Scientist: The target is 2,5-diketo-D-gluconic acid reductase from Entomoplasmatales: MKKIKLNDGNEMPLISFGTYQITDLELCEKAVLNALEVGYRAIDTAQSYFNEEAIGNALEKTNVAREEIFLTTKIWVTNYNSNKTTESFYNSLKKLKTNYVDLVLVHQPFGYYREALSALLKLKELGHIKSIGISNFYDDKLADLCLFNDSDFIPAINQIEINPFFQREKTIENNMKYGVKPMAWAPFAEGKNDIFNNLILKEIANKHNKSVAQVVLRWLYEKDIPFITKSINIERMKENISIFDFSLSNEDKEQIKSLDKGVSQFFNHNDINGVEMLFELVKKRGEIK

The starting design is a 93-residue minibinder: SAEIRELERELRENRREVEEFRRKFDKAKREFDRAKRKADRSGGNDRESKVDVRLAEMDLDPARFDLQDAQSLVERYEQKLERARERARRRNR

A model of the two together, with the target as the first chain:
Amino acid sequence: MKKIKLNDGNEMPLISFGTYQITDLELCEKAVLNALEVGYRAIDTAQSYFNEEAIGNALEKTNVAREEIFLTTKIWVTNYNSNKTTESFYNSLKKLKTNYVDLVLVHQPFGYYREALSALLKLKELGHIKSIGISNFYDDKLADLCLFNDSDFIPAINQIEINPFFQREKTIENNMKYGVKPMAWAPFAEGKNDIFNNLILKEIANKHNKSVAQVVLRWLYEKDIPFITKSINIERMKENISIFDFSLSNEDKEQIKSLDKGVSQFFNHNDINGVEMLFELVKKRGEIK
Amino acid sequence: SAEIRELERELRENRREVEEFRRKFDKAKREFDRAKRKADRSGGNDRESKVDVRLAEMDLDPARFDLQDAQSLVERYEQKLERARERARRRNR
Repeated sequence: MKKIKLNDGNEMPLISFGTYQITDLELCEKAVLNALEVGYRAIDTAQSYFNEEAIGNALEKTNVAREEIFLTTKIWVTNYNSNKTTESFYNSLKKLKTNYVDLVLVHQPFGYYREALSALLKLKELGHIKSIGISNFYDDKLADLCLFNDSDFIPAINQIEINPFFQREKTIENNMKYGVKPMAWAPFAEGKNDIFNNLILKEIANKHNKSVAQVVLRWLYEKDIPFITKSINIERMKENISIFDFSLSNEDKEQIKSLDKGVSQFFNHNDINGVEMLFELVKKRGEIK
Repeated sequence: SAEIRELERELRENRREVEEFRRKFDKAKREFDRAKRKADRSGGNDRESKVDVRLAEMDLDPARFDLQDAQSLVERYEQKLERARERARRRNR
């Protein structure tokens, strides 16, 4: 599996198996075991996915050694208070049935994320965390965090939306300027805009005798961007990791560039409507007040 | 042949999965359409109506993706089965 180097000296597989919305614990466990069997060596979860226990069960059963698996979880916004960050992280370790994670992210750029980061740094010193990152930080908050920092800490990863319809070229450049590796969530925009029937992507896929999915993932690979992909279908899992035997031409890349809509396909974390929408989602889930 | 029987078994299983995912998608789509109609009646500026649409979309997106994924696998097994049957016909000629 191809790996990239993070700013803290640790290495991360380019491809992570995502578990978002796999909430049936038996299905999630089976999906993770199948992904490991297929050759995935990075698993992405979060406290807010409510499936960490299923991943722990899979880790307990797999023949793949724990140190060969890059495990990511995320601290949810309701746990950013320093005491709650520490407590919830130890609870995550218990569910995951491990004494460390390879990467922990603060999941959203709202609330007391600096307090959460401080708590995570202490857990890293104790040997429970290899790398610390952030998620959904837009350029101004990223710059603020990296520049107005009392320690030497720079996030290893900023996990953000990157797909053919929201390509984020300037944001990628800005993240890399601070030594932060951007990482793509929703590389297929969860099927939006009929991506798998997109004429440009199909034309490129046909030229290379590949699928649209493989073209999109190869496009991220050639930008040196790690990504998360999800499927409970084992044949799709195999397809999504089979991206190392072809390359995109400059013409292919220019055609993909033309797909950029310049706006999020989900919601904008960096405007008041997006902030209010996330707050209401958290409130309706009963996760605050 | 053993190959053809195996592919027929896989195809039946995957077709059942498509029907399960279609039911989940249809339900999520109805909830999304309902939320969207409610938001449209309020002029599209009501914050709670916008949140309801986004919540429904969060259910719809994975249901759509799962259905597309399952349909793609059925198509793949149909192609494999056709090729296996063509090989068997050629061997028997």

How does it sit?

Colleague: Mostly on its second helix. Binder Val51 and Leu55 rest against target Leu281 and Lys284, binder Phe65 meets the target loop bearing Phe188, Glu190 and Phe196, and binder Asp69 and Arg76 form salt bridges with target Arg236 and Glu239. All structures and binding changes here are computed, not measured.

Scientist: Is the D69E design worse at binding than the starting one?

Colleague: No, they're predicted to be comparable, so Asp69 stays. The longer glutamate keeps the salt bridge to target Arg236 but loses a hydrogen bond to Ser231.

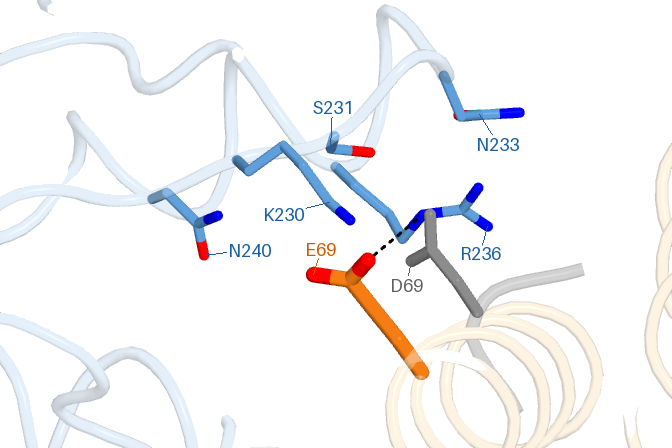
D69E near target Ser231 and Arg236, with the old side chain gray, the new one orange and target residues blue. The close-ups each come from a single predicted structure, whose polar contacts are dashed; the text follows the consensus of the predictions, so the two can differ.

Scientist: Give me a call on A39F, E57Q and F65D: keep, cut, or indifferent?

Colleague: Cut; predicted binding worsens greatly, and the binder has no reliable placement. Ala39 has no lasting target contact, so likelier causes are losing Glu57's salt bridge to target Lys192 or putting a short acid near target Glu190.

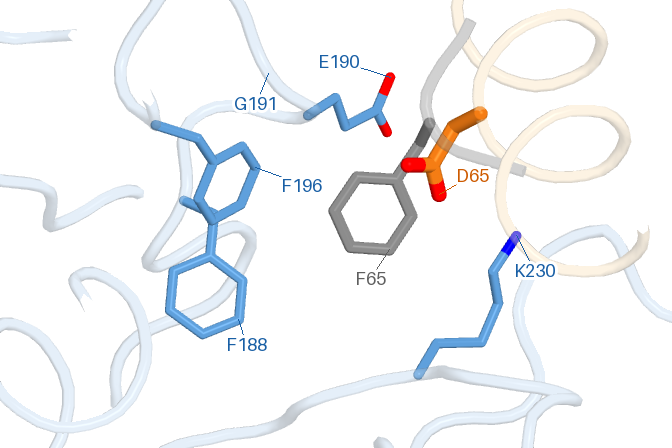
F65D beside target Phe188, Glu190 and Phe196.

Scientist: Is the design with D52E, L55S, M58R and D61E an upgrade or a downgrade?

Colleague: A large predicted downgrade, with no dependable pose to inspect. Binder Leu55 and Met58 both lie against target Leu281, which may be poorly served by serine and arginine.

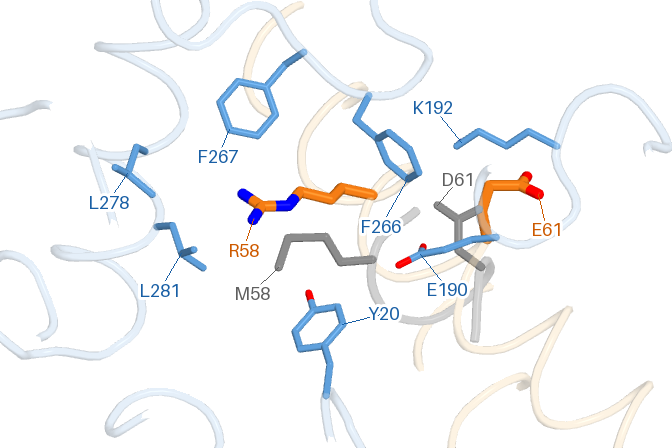
D61E and M58R near target Glu190, Lys192 and Leu281.

Scientist: Do L55E, E57K, L73I and Y77S make binding worse than the running best?

Colleague: Yes, far worse in the prediction, and the pose is unresolved. Plausibly, binder Lys57 repels target Lys192, which Glu57 attracts, while binder Glu55 brings charge to greasy target Leu281.

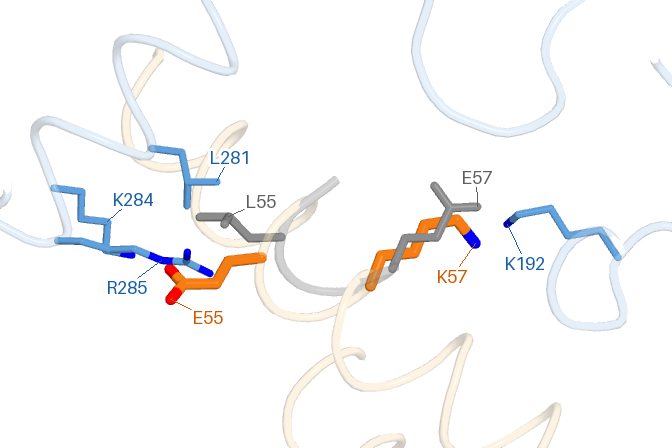
L55E and E57K near target Lys192, Leu281 and Lys284.

Scientist: Keep or cut N14Q, D69E, L73Y and R76F?

Colleague: Keep; predicted binding improves, making this the running best. Binder Gln14 gains a hydrogen bond to target Arg236, and Glu69 retains that arginine's salt bridge. Position 73 moves from target Asn233 and Glu235 to Arg236 and Glu239. Binder Phe76 trades the Glu239 salt bridge for contact with target Lys210 and Ser211, and removes a positive charge near Arg236. Any of these could contribute.

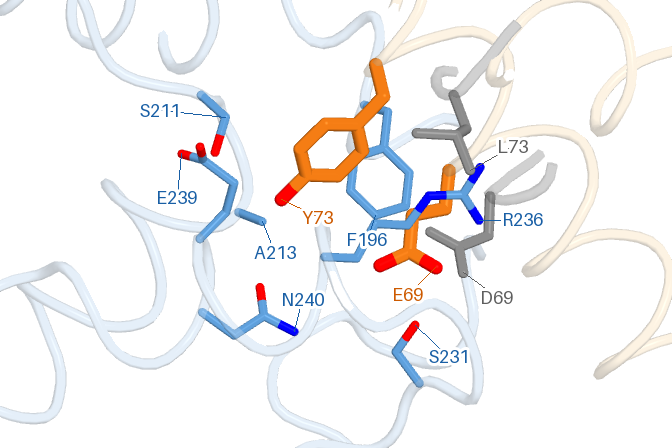
D69E and L73Y near target Phe196, Arg236 and Glu239.

Scientist: For binding, is F65E an upgrade or a downgrade?

Colleague: A predicted upgrade, and it carries forward. Glutamate gives up the ring's contact with target Phe196, stays against Phe188 and Glu190, and hydrogen-bonds to Glu190's backbone. That backbone may favor a polar partner with enough reach. The earlier aspartate is shorter, though its companion replacements cloud the comparison.

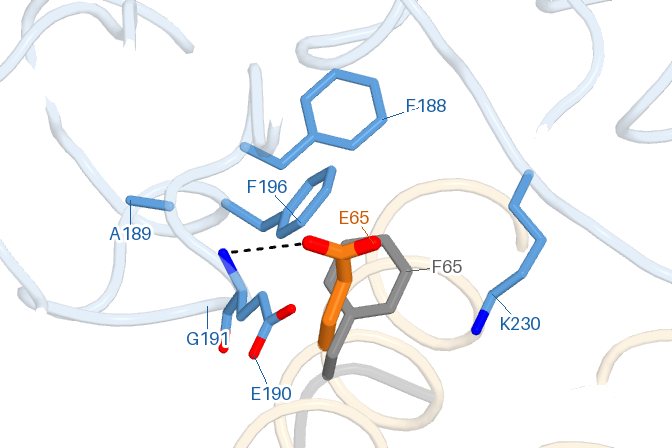
F65E beside target Phe188, Glu190 and Phe196.

Scientist: Is the design with E17N, R54I, A70S and E75R worse than the running best?

Colleague: Yes, it's predicted to be much worse. Binder Ile54 adds contact with target Leu281, but positions 14 and 17 lose their bonds to target Asn233 and Arg236. Binder Arg75, despite new hydrogen bonds, replaces a salt bridge to target Lys202 with like charge. The polar losses probably dominate.

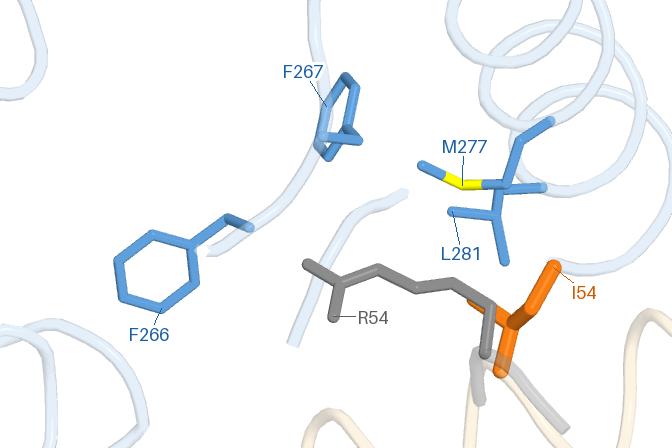
R54I near target Met277 and Leu281.

Scientist: Your call on M58V: keep, cut, or indifferent?

Colleague: Indifferent; computed binding is flat, so the running best stands. The smaller valine loses contact with target Leu281, but the backbone hydrogen bond to target Gln21 survives, suggesting methionine's length is dispensable.

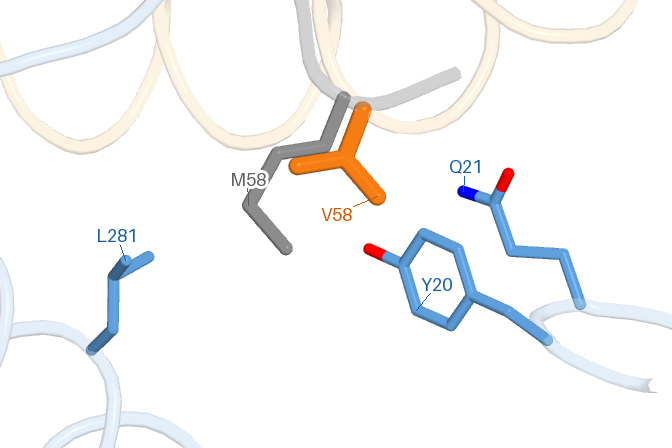
M58V near target Tyr20, Gln21 and Leu281.

Scientist: Are E10L, E17D and M58V together an upgrade or a downgrade?

Colleague: A predicted upgrade, and the new running best. Binder Leu10 still touches target Glu235, without glutamate's like charge, and binder Arg9 now forms a salt bridge there. Binder Asp17 keeps the bridge to target Arg236, while binder Glu13 picks up a hydrogen bond to Asn233 as position 17 loses one. Since M58V alone is neutral, the first helix probably supplies the gain.

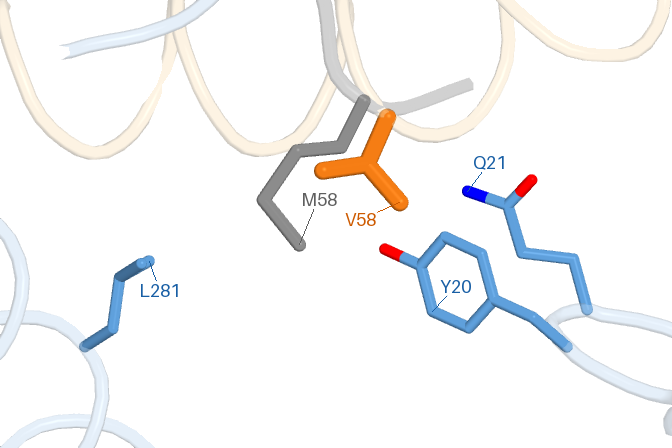
M58V in this combination, beside target Gln21 and Leu281.

Scientist: Do E13A, D17N, D61E and R64K make binding worse?

Colleague: Yes, far worse by prediction. Neutralizing binder positions 13 and 17 removes a hydrogen bond to target Asn233 and a salt bridge to Arg236. Binder Glu61 adds contact with target Phe266, but Lys64 only grazes target Gly191, where arginine sits snugly.

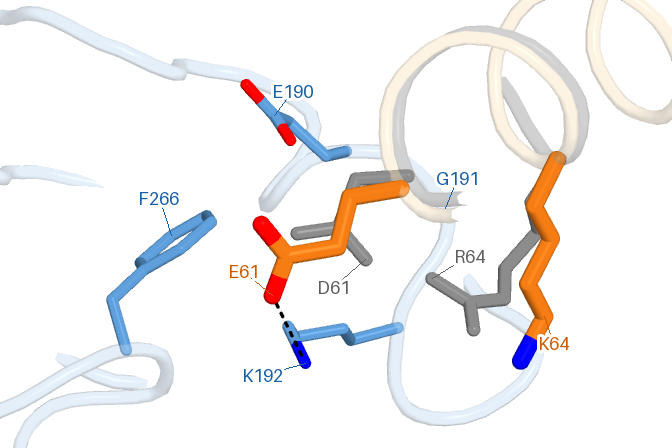
D61E and R64K near target Glu190, Gly191, Lys192 and Phe266.

Scientist: Keep, cut, or indifferent on R47K?

Colleague: Indifferent; expected binding is about level, and Arg47 stays. Lysine loses the salt bridge to target Glu276 and scarcely reaches Glu280, so those contacts seem to matter little.

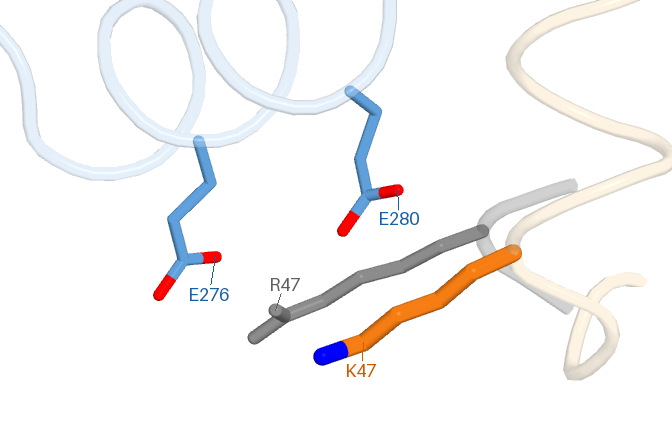
R47K beside target Glu276 and Glu280.

Scientist: Upgrade or downgrade for D61Y, Y73E, E75W and Q79D?

Colleague: A steep predicted downgrade, with a changed pose. Binder positions 61 and 75 lose salt bridges to target Lys192 and Lys202, and 79 loses its hydrogen bond to Asn206. Binder Glu73 pairs with target Arg236 but forfeits tyrosine's broad packing and hydrogen bonds to Ser211 and Asn240. No single cause can be isolated.

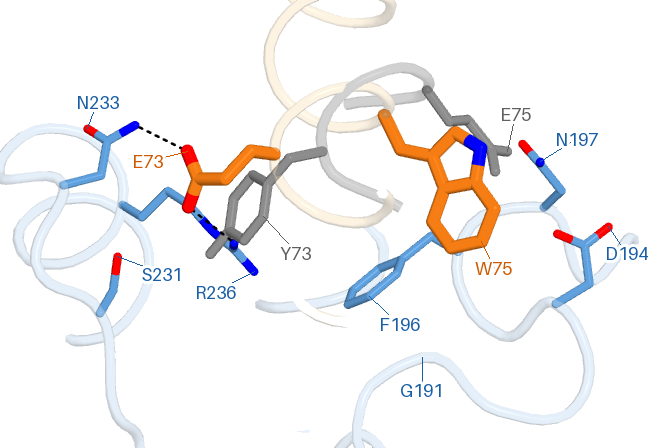
Y73E and E75W near target Phe196, Asn233 and Arg236, with the old binder laid onto the new pose.

Scientist: Is the L10F, F76W and R83L design worse than the running best?

Colleague: Yes, modelled binding is much weaker. Binder Phe10 still meets target Glu235, but the bulkier Trp76 shifts from target Ser211 and Glu239 toward Asn209. Binder Leu83 cannot replace arginine's hydrogen bond to that asparagine.

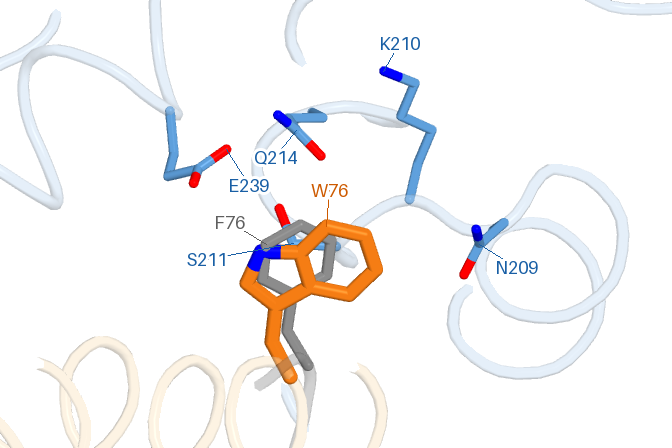
F76W near target Asn209, Lys210, Ser211 and Glu239.

Scientist: What's the call on Y77K?

Colleague: Cut; predicted binding worsens. Tyrosine both lies against and hydrogen-bonds to target Glu239, whereas lysine offers just a salt bridge. Binder Arg9 and Glu13 also lose their bonds to the target. Opposite charge apparently doesn't make up for the ring's fit.

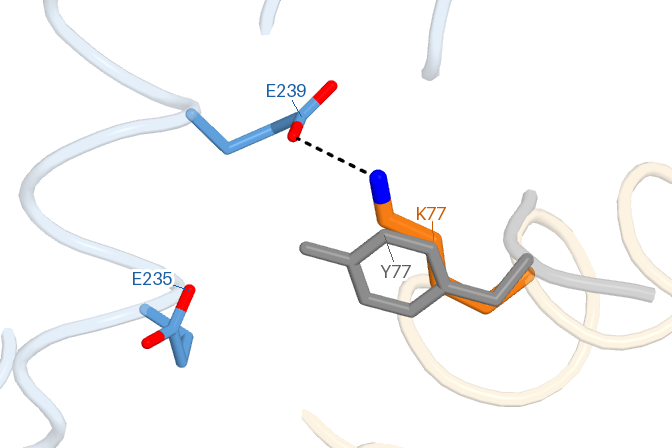
Y77K beside target Glu235 and Glu239.

Scientist: And is Y77N an upgrade or a downgrade?

Colleague: A large predicted downgrade. Asparagine hardly reaches target Glu239, and the same first-helix bonds disappear. Having neither tyrosine's packing nor lysine's charge may explain the bigger drop.

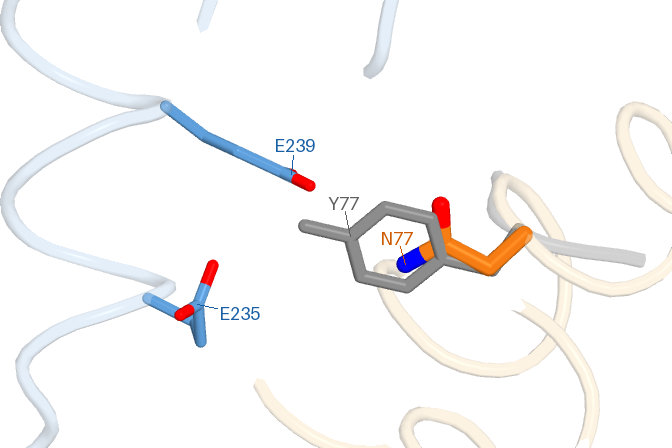
Y77N beside target Glu235 and Glu239.

Scientist: Do L10Y, D52N, F76R and R83L make binding worse than the running best?

Colleague: Yes, far worse as computed. Binder Tyr10 stays against target Glu235, but Asn52 loses the salt bridge to target Lys284, and Leu83 the bond to Asn209. Binder Arg76 regains its bridge to target Glu239 while leaving Lys210, which apparently doesn't compensate.

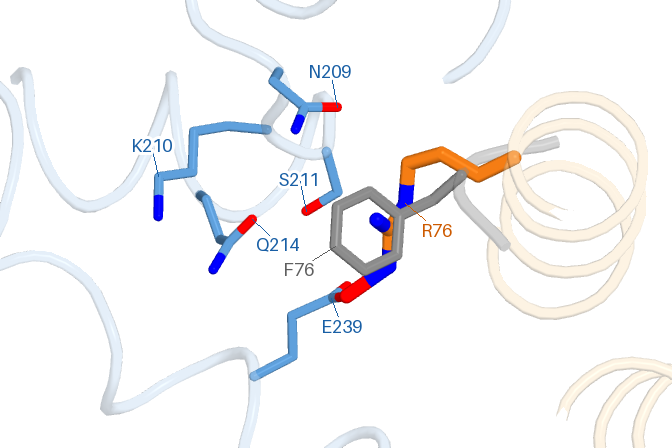
F76R near target Lys210, Ser211 and Glu239.

Scientist: Which design is best overall?

Colleague: The one carrying E10L, N14Q, E17D, M58V, F65E, D69E, L73Y and R76F. It has a confidently modelled interface and is predicted to bind far better than the start: SAEIRELERLLREQRRDVEEFRRKFDKAKREFDRAKRKADRSGGNDRESKVDVRLAEVDLDPAREDLQEAQSYVEFYEQKLERARERARRRNR

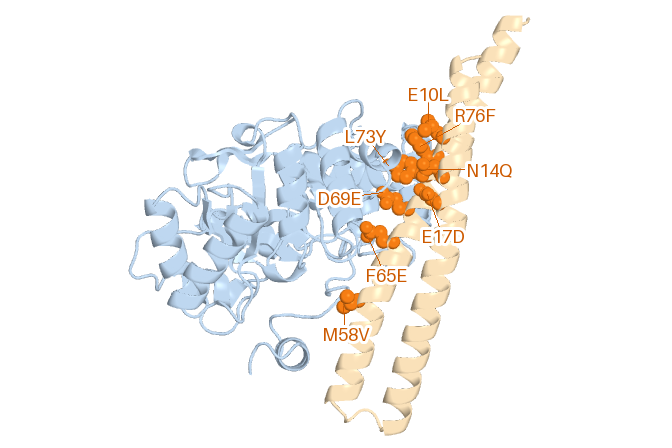
The final complex, with the target pale blue, the binder pale orange and side chains that differ from the start as orange spheres.

Scientist: So what does this target want from a binder?

Colleague: Single replacements give the clearest evidence. The predictions favor glutamate at binder position 65, reaching target Glu190's backbone, and tyrosine at 77, against Glu239. Positions 47 and 58 tolerate conservative changes.

Less certainly, grouped replacements favor binder Tyr73 and Phe76 around target Ser211 and Glu239, Gln14 and an acid at 17 facing target Arg236, and uncharged Leu10 beside target Glu235. They also favor keeping binder Leu55 against target Leu281, acids at 57, 61 and 75 for target Lys192 and Lys202, and Arg83 for target Asn209. They argue against positive charges at 57 or 75, polar residues at 55, and giving up the rings at 73, 76 or 77.